Reshaping an antibody against a YdaS family protein

The target is a YdaS family helix-turn-helix protein from Laribacter hongkongensis. Its site spans short helices and the loops beside them, offering charged side chains, small hydrophobic patches and exposed backbone.

Target sequence: MTLAEYFKKHRGRRVPMAKAMGIDPVYLSQMSCGSKPVPVHRALQIADLTQGEVSVSELRSDLSWLEVKVDFAQAAGHTPRRSLPVAD

The binder is an antibody Fv, starting as: VH: EVQLVESGGGLVQPGGSLRLSCAASEITISKSNMRWVRQAPGKGLEWVSDIYDDGDTAYADSVKGRFSISRDNSKNTMYLQMSDLRAEDTAVYYCARQGGLRNRENVVWGQGTTVTVSS VL: DIQMTQSPASLSASVGDRVTISCQASQDVYDSLNWYQHKPGRAPKLLIFDASKLATGVPSRFSGSGSGTHFTLTISSLQPEDIATYYCLQQYGSKDTFGGGTKVEIK

Structure prediction before any mutation:
Amino acid sequence: MTLAEYFKKHRGRRVPMAKAMGIDPVYLSQMSCGSKPVPVHRALQIADLTQGEVSVSELRSDLSWLEVKVDFAQAAGHTPRRSLPVAD
Amino acid sequence: EVQLVESGGGLVQPGGSLRLSCAASEITISKSNMRWVRQAPGKGLEWVSDIYDDGDTAYADSVKGRFSISRDNSKNTMYLQMSDLRAEDTAVYYCARQGGLRNRENVVWGQGTTVTVSS
Amino acid sequence: DIQMTQSPASLSASVGDRVTISCQASQDVYDSLNWYQHKPGRAPKLLIFDASKLATGVPSRFSGSGSGTHFTLTISSLQPEDIATYYCLQQYGSKDTFGGGTKVEIK
């Protein structure tokens, strides 16, 4: 699903996700509505924090998932987050 | 024809207020990512403010606290309320519709309206 | 805040010349960079988005390259209608920043 659809389905997760990513919630909203592109490392974070509900290929349709897996492996030392913090 | 038309520019004294309007045709402003960009005489382009399709806003530091972006969906019009105007706010002001999630390159610009802040 | 430095500030070239304009970011902006063309008395025009993607209706003589902190706009064969000022725009983080512009003239 798109990031915008994810936030409609899961009310109240935008601010906790932005906090977990270390970014301004406004920047997260900008990526969600398409006014700003999603850099690959942010796409990886969002996919991890949403447990795959928002895929990397959804956020970066110009990249294949195989290319993304190679790039992720080459960035070695980054541990994907397991889940979003609970908003409550 | 998809068009954006700015209006409301003019001469204003320092410390004064002015409201710019951006009227849209064949664009639904309430479902769009909208922005203001300005160019001072002899200077480059400067981003001023955005309003997004979800109603969130963003401002450049140079105008934050003095300018307010808004929209009126019944008139399909975006506004920039400018307060505490200064000489450095003198510029041509452009409104623009930014692209969305599926069409990020689909950007539409108005032709600009001139604001002059002079004593 | 991310500062964008454009170079050169101006250039003159002949019709048919290859022109290259540079943009440097003060921090990593990844591929979150656009290029605009602006002619006096006209609205700005998007040329390149997301570092290297050509906007619809833009001639193929325009190309963008780079990522991270260093970006280039190339005009492979300068035409008379390309007389303009060119701006980069970074879109990483919540605020946008334009470069200072590069004025392109014909000799």
């Amino acid at each position: 699903m798109t990031l915008a659809e994810y936030f409609k389905k899961h009310r109240g997760r935008r601010v906790p996700m932005a906090k977990a990513m270390g970014i301004d919630p406004v920047y997260l909203s900008q990526m969600s509505c398409g006014s700003k592109p999603v850099p690959v490392h942010r796409a990886l974070q969002i996919a991890d924090l949403t447990q795959g509900e928002v895929s990397v290929s959804e956020l970066r349709s110009d990249l294949s998932w195989l290319e993304v897996k190679v790039d992720f492996a080459q960035a070695a030392g980054h541990t994907p987050r397991r889940s979003l913090p609970v908003a409550d | 024809e998809v068009q954006l038309v700015e209006s409301g520019g003019g001469l204003v004294q320092p410390g004064g207020s002015l409201r710019l309007s951006c009227a849209a045709s064949e664009i639904t402003i309430s479902k769009s990512n909208m922005r203001w960009v300005r160019q001072a005489p002899g200077k480059g382009l400067e981003w001023v403010s955005d309003i997004y399709d979800d109603g969130d806003t963003a401002y450049a530091d140079s105008v934050k606290g003095r300018f307010s972006i808004s929209r009126d969906n019944s008139k399909n019009t975006m506004y920039l309320q400018m307060s505490d105007l200064r000489a450095e706010d003198t510029a041509v002001y452009y409104c623009a519709r930014q692209g969305g999630l599926r069409n990020r390159e689909n950007v539409v610009w108005g032709q600009g309206t001139t604001v002059t802040v002079s004593s | 805040d991310i500062q964008m430095t454009q170079s050169p500030a101006s250039l003159s070239a002949s019709v048919g010349d290859r022109v290259t304009i540079s943009c440097q970011a003060s921090q990593d902006v990844y591929d979150s960079l656009n290029w605009y063309q602006h002619k006096p008395g006209r609205a700005p025009k998007l040329l390149i988005f997301d570092a290297s993607k050509l906007a619809t209706g833009v001639p193929s003589r325009f190309s963008g390259s780079g990522s991270g902190t260093h970006f280039t706009l190339t005009i492979s064969s300068l035409q008379p209608e390309d007389i303009a000022t060119y701006y980069c725009l970074q879109q990483y983080g919540s605020k946008d920043t334009f470069g200072g512009g590069t004025k392109v003239e014909i000799k």

Binder residues are marked HC (heavy chain) or LC (light chain), and unmarked residues are the target's. Numbering is sequential along each chain. Nothing here is measured; every structure and effect is predicted. Each design is compared with the parent, the best design so far.

The first replacement is HC D56L in CDR-H2, where aspartate forms a salt bridge with Arg14 and hydrogen-bonds to Ser29. Predicted affinity improves, and this design becomes the parent. Leucine gives up both polar links and rests against Val26, suggesting that covering this hydrophobic side chain is worth more than an exposed charge pair.

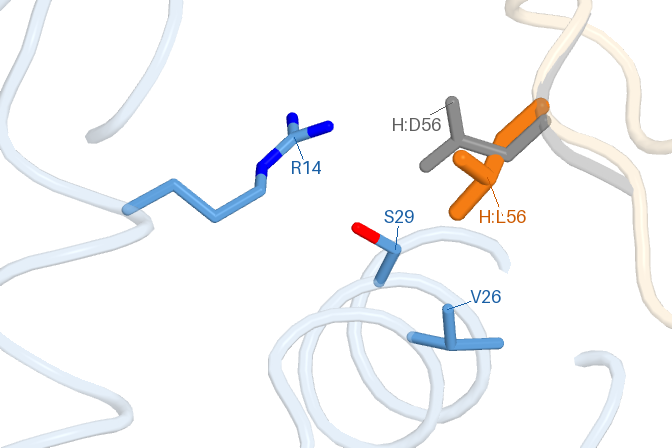
HC D56L near Arg14, Val26 and Ser29, with the old side chain gray, the new one orange and target residues blue. Only one of the repeated predictions is pictured each time, with dashes for its possible hydrogen bonds; only those that persist from model to model count as bonds in the text.

Next come HC G100F, HC L101F and LC S94G. In CDR-H3, HC Gly100 grazes Cys33 and Gly34, while HC Leu101 lies against Thr2 and Gly34 and bonds to the Cys33 backbone. LC Ser94, in CDR-L3, touches Asp24, Val26 and Tyr27. The combination makes predicted binding much weaker. HC Phe101 trades Thr2 for Leu59, and LC Gly94 keeps only a backbone bond to Gln30. Added bulk and lost packing could both contribute.

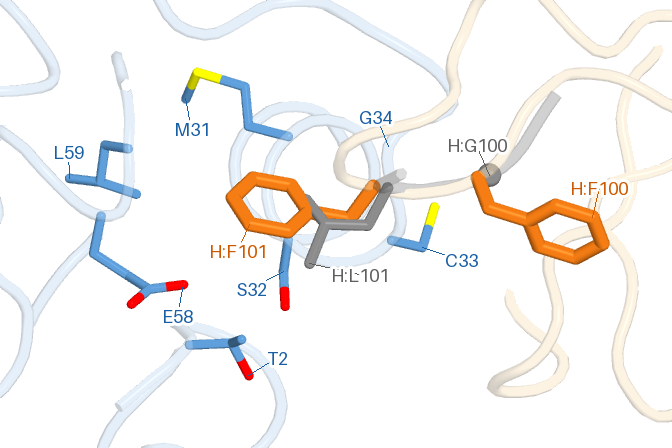
HC L101F and G100F with Thr2, Cys33, Gly34 and Leu59.

Another design combines HC R104T, LC Q91A and LC S94Y. HC Arg104 lies along Gly34, Lys36 and Pro37, LC Gln91 bonds to the Ser35 backbone, and LC Ser94 bonds to Asp24. Compared with the parent, it shows a large predicted loss of affinity. No reliable bound arrangement emerges, so the cause cannot be traced.

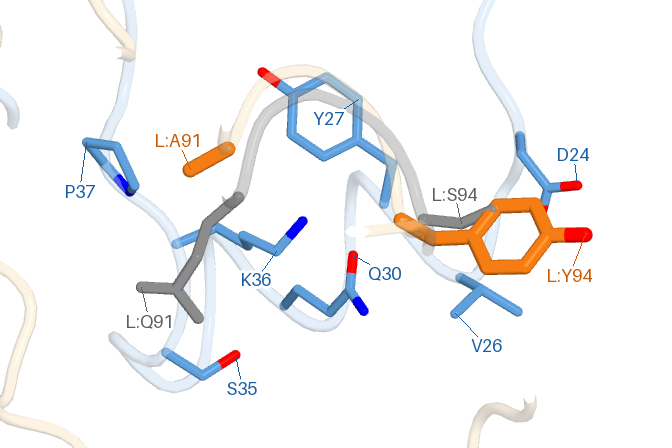
LC S94Y and Q91A with Asp24, Val26, Tyr27 and Ser35.

HC T57W and HC Q98L alter residues that brush Val26 and Ser35, while the accompanying LC Y92Q removes a CDR-L3 tyrosine that meets Tyr27 and Pro39 and hydrogen-bonds to His41 and Arg42. So edited, the binder is expected to bind less strongly. LC Gln92 reaches only Tyr27, and HC Leu101 loses its backbone bond. The missing tyrosine is a plausible cause, though it is not tested alone.

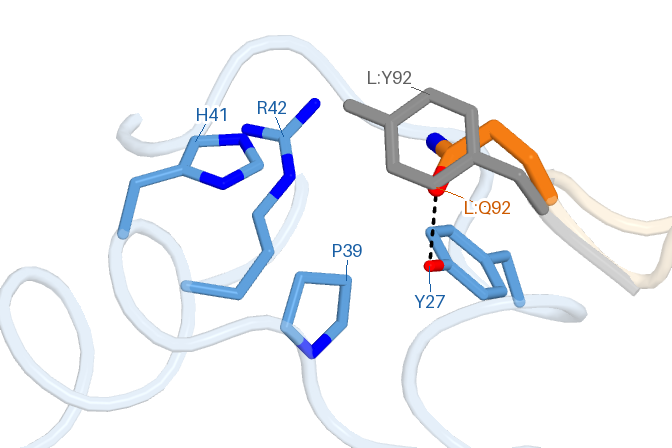
LC Y92Q with Tyr27, Pro39, His41 and Arg42.

LC Y30W replaces a CDR-L1 tyrosine lying against Pro39 and His41. The model says it strengthens the interface, and it joins the parent. Tryptophan keeps both contacts and adds a hydrogen bond to His41, which may account for the gain.

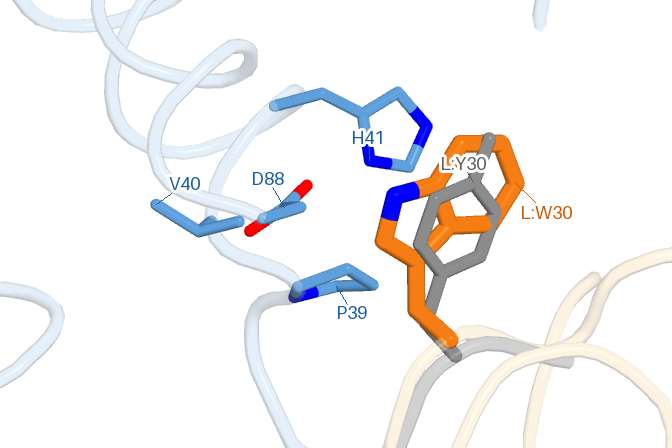
LC Y30W with Pro39, Val40 and His41.

HC R102N changes a residue with no steady contact, and LC S94V removes the hydroxyl bonded to Asp24. Predicted affinity is roughly retained, and the parent stays. Valine still fits against Asp24, Val26 and Tyr27, so the hydroxyl appears dispensable.

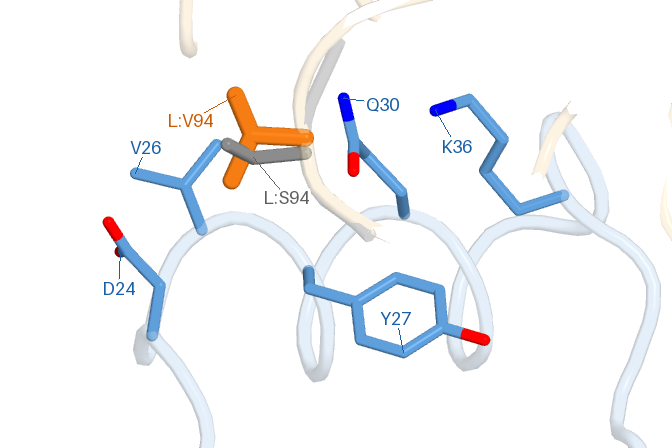
LC S94V with Asp24, Val26 and Tyr27.

LC D50P, at a CDR-L2 residue that skims Pro37, is paired with LC Y92S, at the tyrosine bonded to His41 and Arg42. Together they make modelled binding much weaker. Serine keeps only a backbone bond to Tyr27, and the salt bridge from LC Lys53 to Asp62 disappears. Serine is probably too short to reach His41 and Arg42, and proline may distort its own loop.

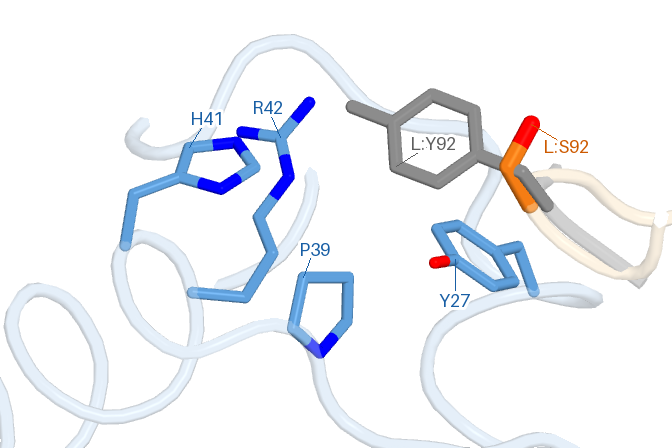
LC Y92S with Tyr27, Pro39, His41 and Arg42.

HC L101V and HC R104N shorten CDR-H3 side chains that together cover Thr2, Gly34, Lys36 and Pro37. Against the parent, this design shows a large drop in predicted affinity. Its placement is uncertain, but shorter side chains may fail to reach the target loop.

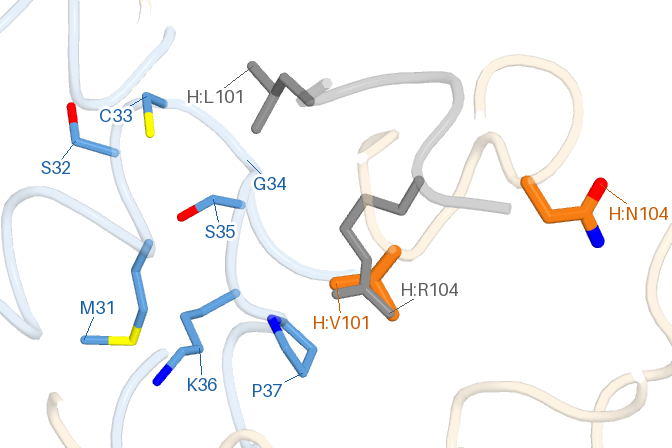
HC L101V and R104N, laid onto the parent's pose, with Cys33, Gly34, Lys36 and Pro37.

The next design carries HC A58L, LC W30E and LC D31N. The alanine grazes Gln30, the tryptophan covers Pro39 and His41, and the aspartate pairs with Arg60. With these replacements, the binder is expected to bind far less strongly. The model cannot place it dependably, though burying a charge and removing a salt bridge could each be costly.

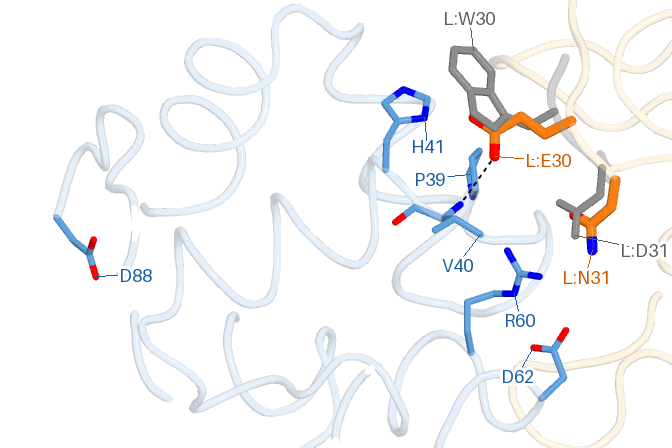
LC W30E and D31N with Pro39, His41, Arg60 and Asp62.

HC N33Y, HC R104Y and LC G93S follow. HC Asn33, in CDR-H1, bonds to the Cys33 backbone and touches Ser35, HC Arg104 lines Gly34, Lys36 and Pro37, and LC Gly93 bonds through its backbone to Lys36. The model says the set greatly weakens the interface. Both hydrogen bonds survive, but HC Tyr104 hardly reaches the loop and HC Leu101 loses Thr2 and Gly34. A rigid ring may follow this surface less well than flexible arginine.

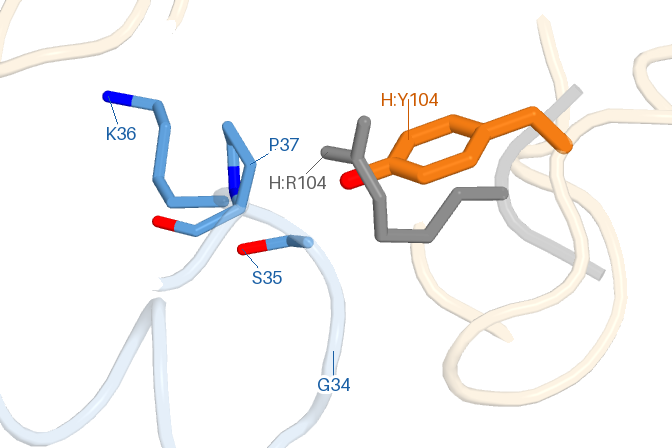
HC R104Y with Gly34, Ser35, Lys36 and Pro37.

HC N33I and HC Y52R change that same asparagine and a CDR-H2 tyrosine that bonds to Gln30 and touches Cys33 and Ser35. Predicted affinity is sharply diminished. No trustworthy complex results. Isoleucine cannot make asparagine's hydrogen bond, and arginine adds positive charge facing a site that holds Arg14 and Lys36, so either may be responsible.

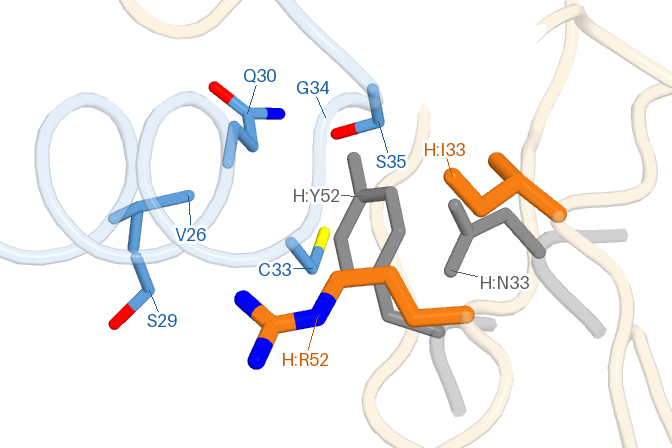
HC Y52R and N33I with Gln30, Cys33 and Ser35.

HC G100F now appears alone, at the glycine that grazes Cys33 and Gly34. It makes predicted binding weaker. The ring gains no real contact, while HC Arg102 newly meets Glu58 and Ser61. The contacts do not explain the loss; perhaps CDR-H3 needs glycine's flexibility.

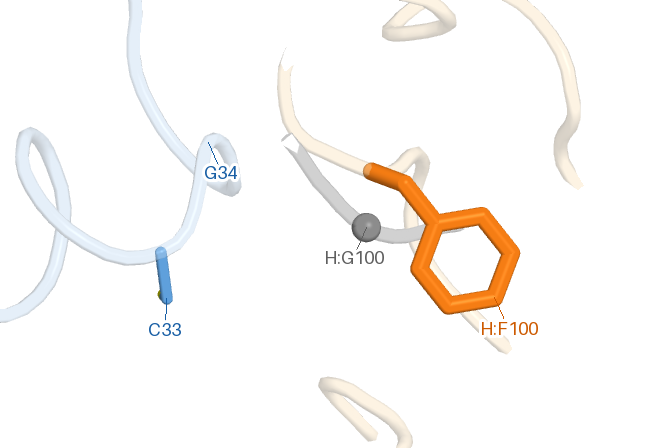
HC G100F with Cys33 and Gly34.

HC L101S and HC R104W revisit the side chains that flank Gly34. Relative to the parent, the design shows a large computed loss of affinity, and its position on the target is unresolved. Serine offers little hydrophobic surface, and tryptophan may fit the loop poorly.

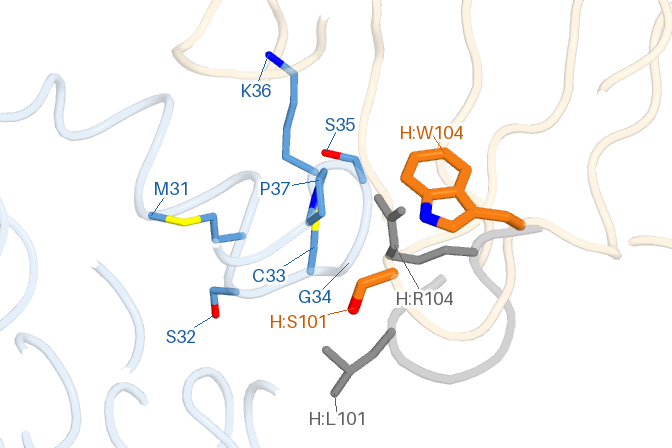
HC L101S and R104W, laid onto the parent's pose, with Cys33, Gly34, Lys36 and Pro37.

HC T28I, at a CDR-H1 position with no steady contact, comes with LC G93S, at the glycine bonded to Lys36. Edited this way, the binder is expected to bind more strongly, and it becomes the parent. Isoleucine makes no steady contact either, and serine keeps the backbone bond. LC Ser94 gains a backbone bond to Lys36, but some packing is lost elsewhere, leaving no clear explanation.

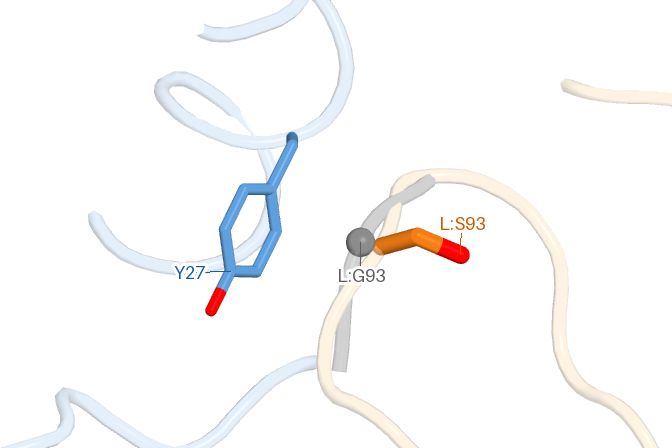
LC G93S with Tyr27.

HC K31D, HC Y52S and the reversion LC S93G come next. The lysine has no steady contact, the tyrosine covers Gln30, Cys33 and Ser35, and the serine bonds to Lys36. The model says they strengthen the interface, and all are carried forward. HC Ser52 only brushes Val26 and Ser29, while HC Asn33 shifts its hydrogen bond from Cys33 to Gln30. Removing the ring may let the heavy chain settle differently, and added negative charge may suit the basic residues of the site, but neither effect is isolated.

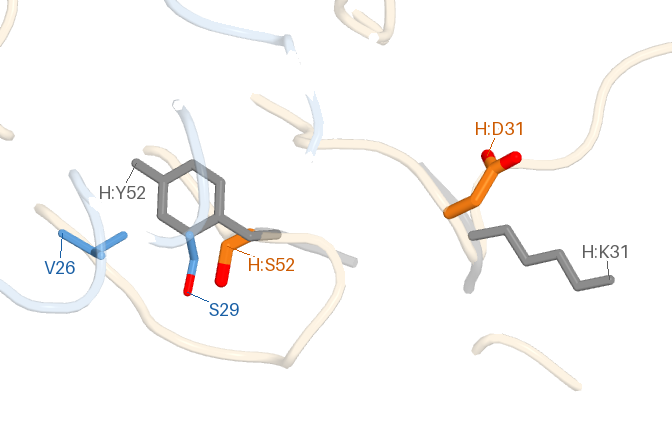
HC Y52S and K31D, with the earlier binder laid onto the new pose, near Val26 and Ser29.

LC D50N and LC Y92L replace the aspartate against Pro37 and the tyrosine engaging Pro39, His41 and Arg42. Predicted affinity falls steeply. Asparagine bonds to Asp62, but leucine only skims Tyr27 and Pro39. Hydrophobicity alone seems a poor substitute for tyrosine's reach and hydrogen bonding.

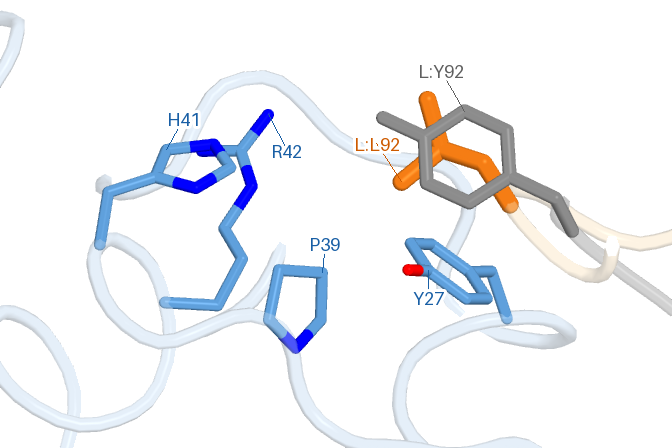
LC Y92L with Tyr27, Pro39, His41 and Arg42.

LC W30Q replaces the tryptophan, which in this parent lies against Pro39 and His41 without a hydrogen bond. It makes predicted binding essentially no different, and the parent stays. Glutamine touches the same residues, so a ring is apparently not required.

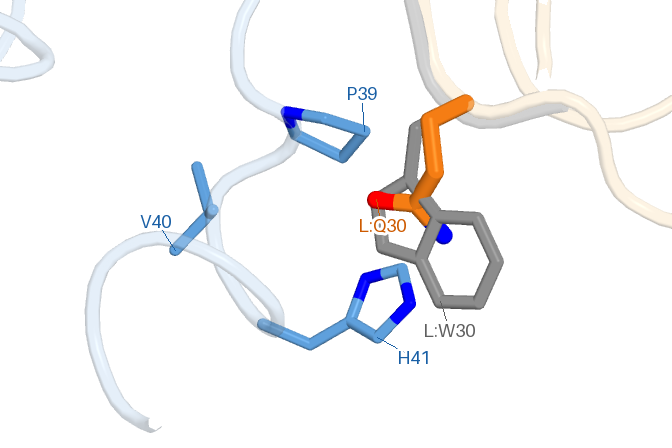
LC W30Q with Pro39, Val40 and His41.

The best design carries HC T28I, K31D, Y52S and D56L with LC Y30W. It is predicted to bind far better than the starting antibody, through a confidently modelled interface.

Final sequence: VH: EVQLVESGGGLVQPGGSLRLSCAASEIIISDSNMRWVRQAPGKGLEWVSDISDDGLTAYADSVKGRFSISRDNSKNTMYLQMSDLRAEDTAVYYCARQGGLRNRENVVWGQGTTVTVSS VL: DIQMTQSPASLSASVGDRVTISCQASQDVWDSLNWYQHKPGRAPKLLIFDASKLATGVPSRFSGSGSGTHFTLTISSLQPEDIATYYCLQQYGSKDTFGGGTKVEIK

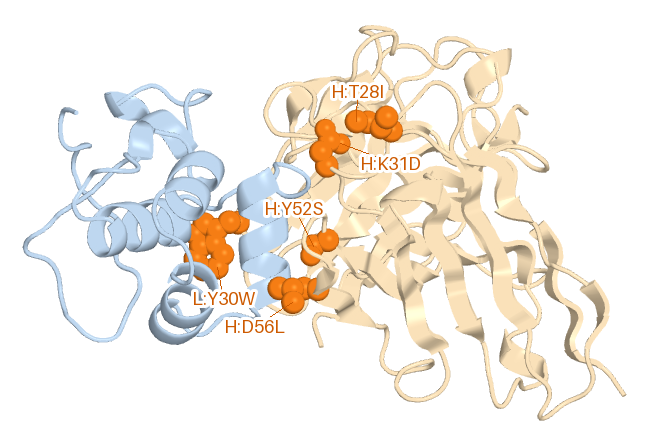
The whole final complex, with the target pale blue, the binder pale orange and side chains that differ from the start as orange spheres.

The predictions favor a binder that grips the target from Cys33 to Arg42. HC Leu101 and the long, flexible HC Arg104 hold the loop around Gly34, while LC Tyr92 covers Pro39 and bonds to His41 and Arg42. Every design replacing any of these fares worse, although always with other changes present. Beside them, LC position 30 does well with tryptophan or glutamine.

Near Val26, the predictions favor leucine at HC position 56, and accept serine at HC position 52 with HC Asn33 bonding to Gln30. LC position 94 takes a small side chain, either serine or valine. Complementary charges complete the modelled interface: HC Asp54 with Arg14, LC Asp31 with Arg60, LC Asp96 with Lys36, and LC Lys53 with Asp62. The changes to avoid are a bulky ring at HC position 100 and, on less direct evidence, shortened or aromatic side chains at HC positions 101 and 104 and the loss of LC Tyr92.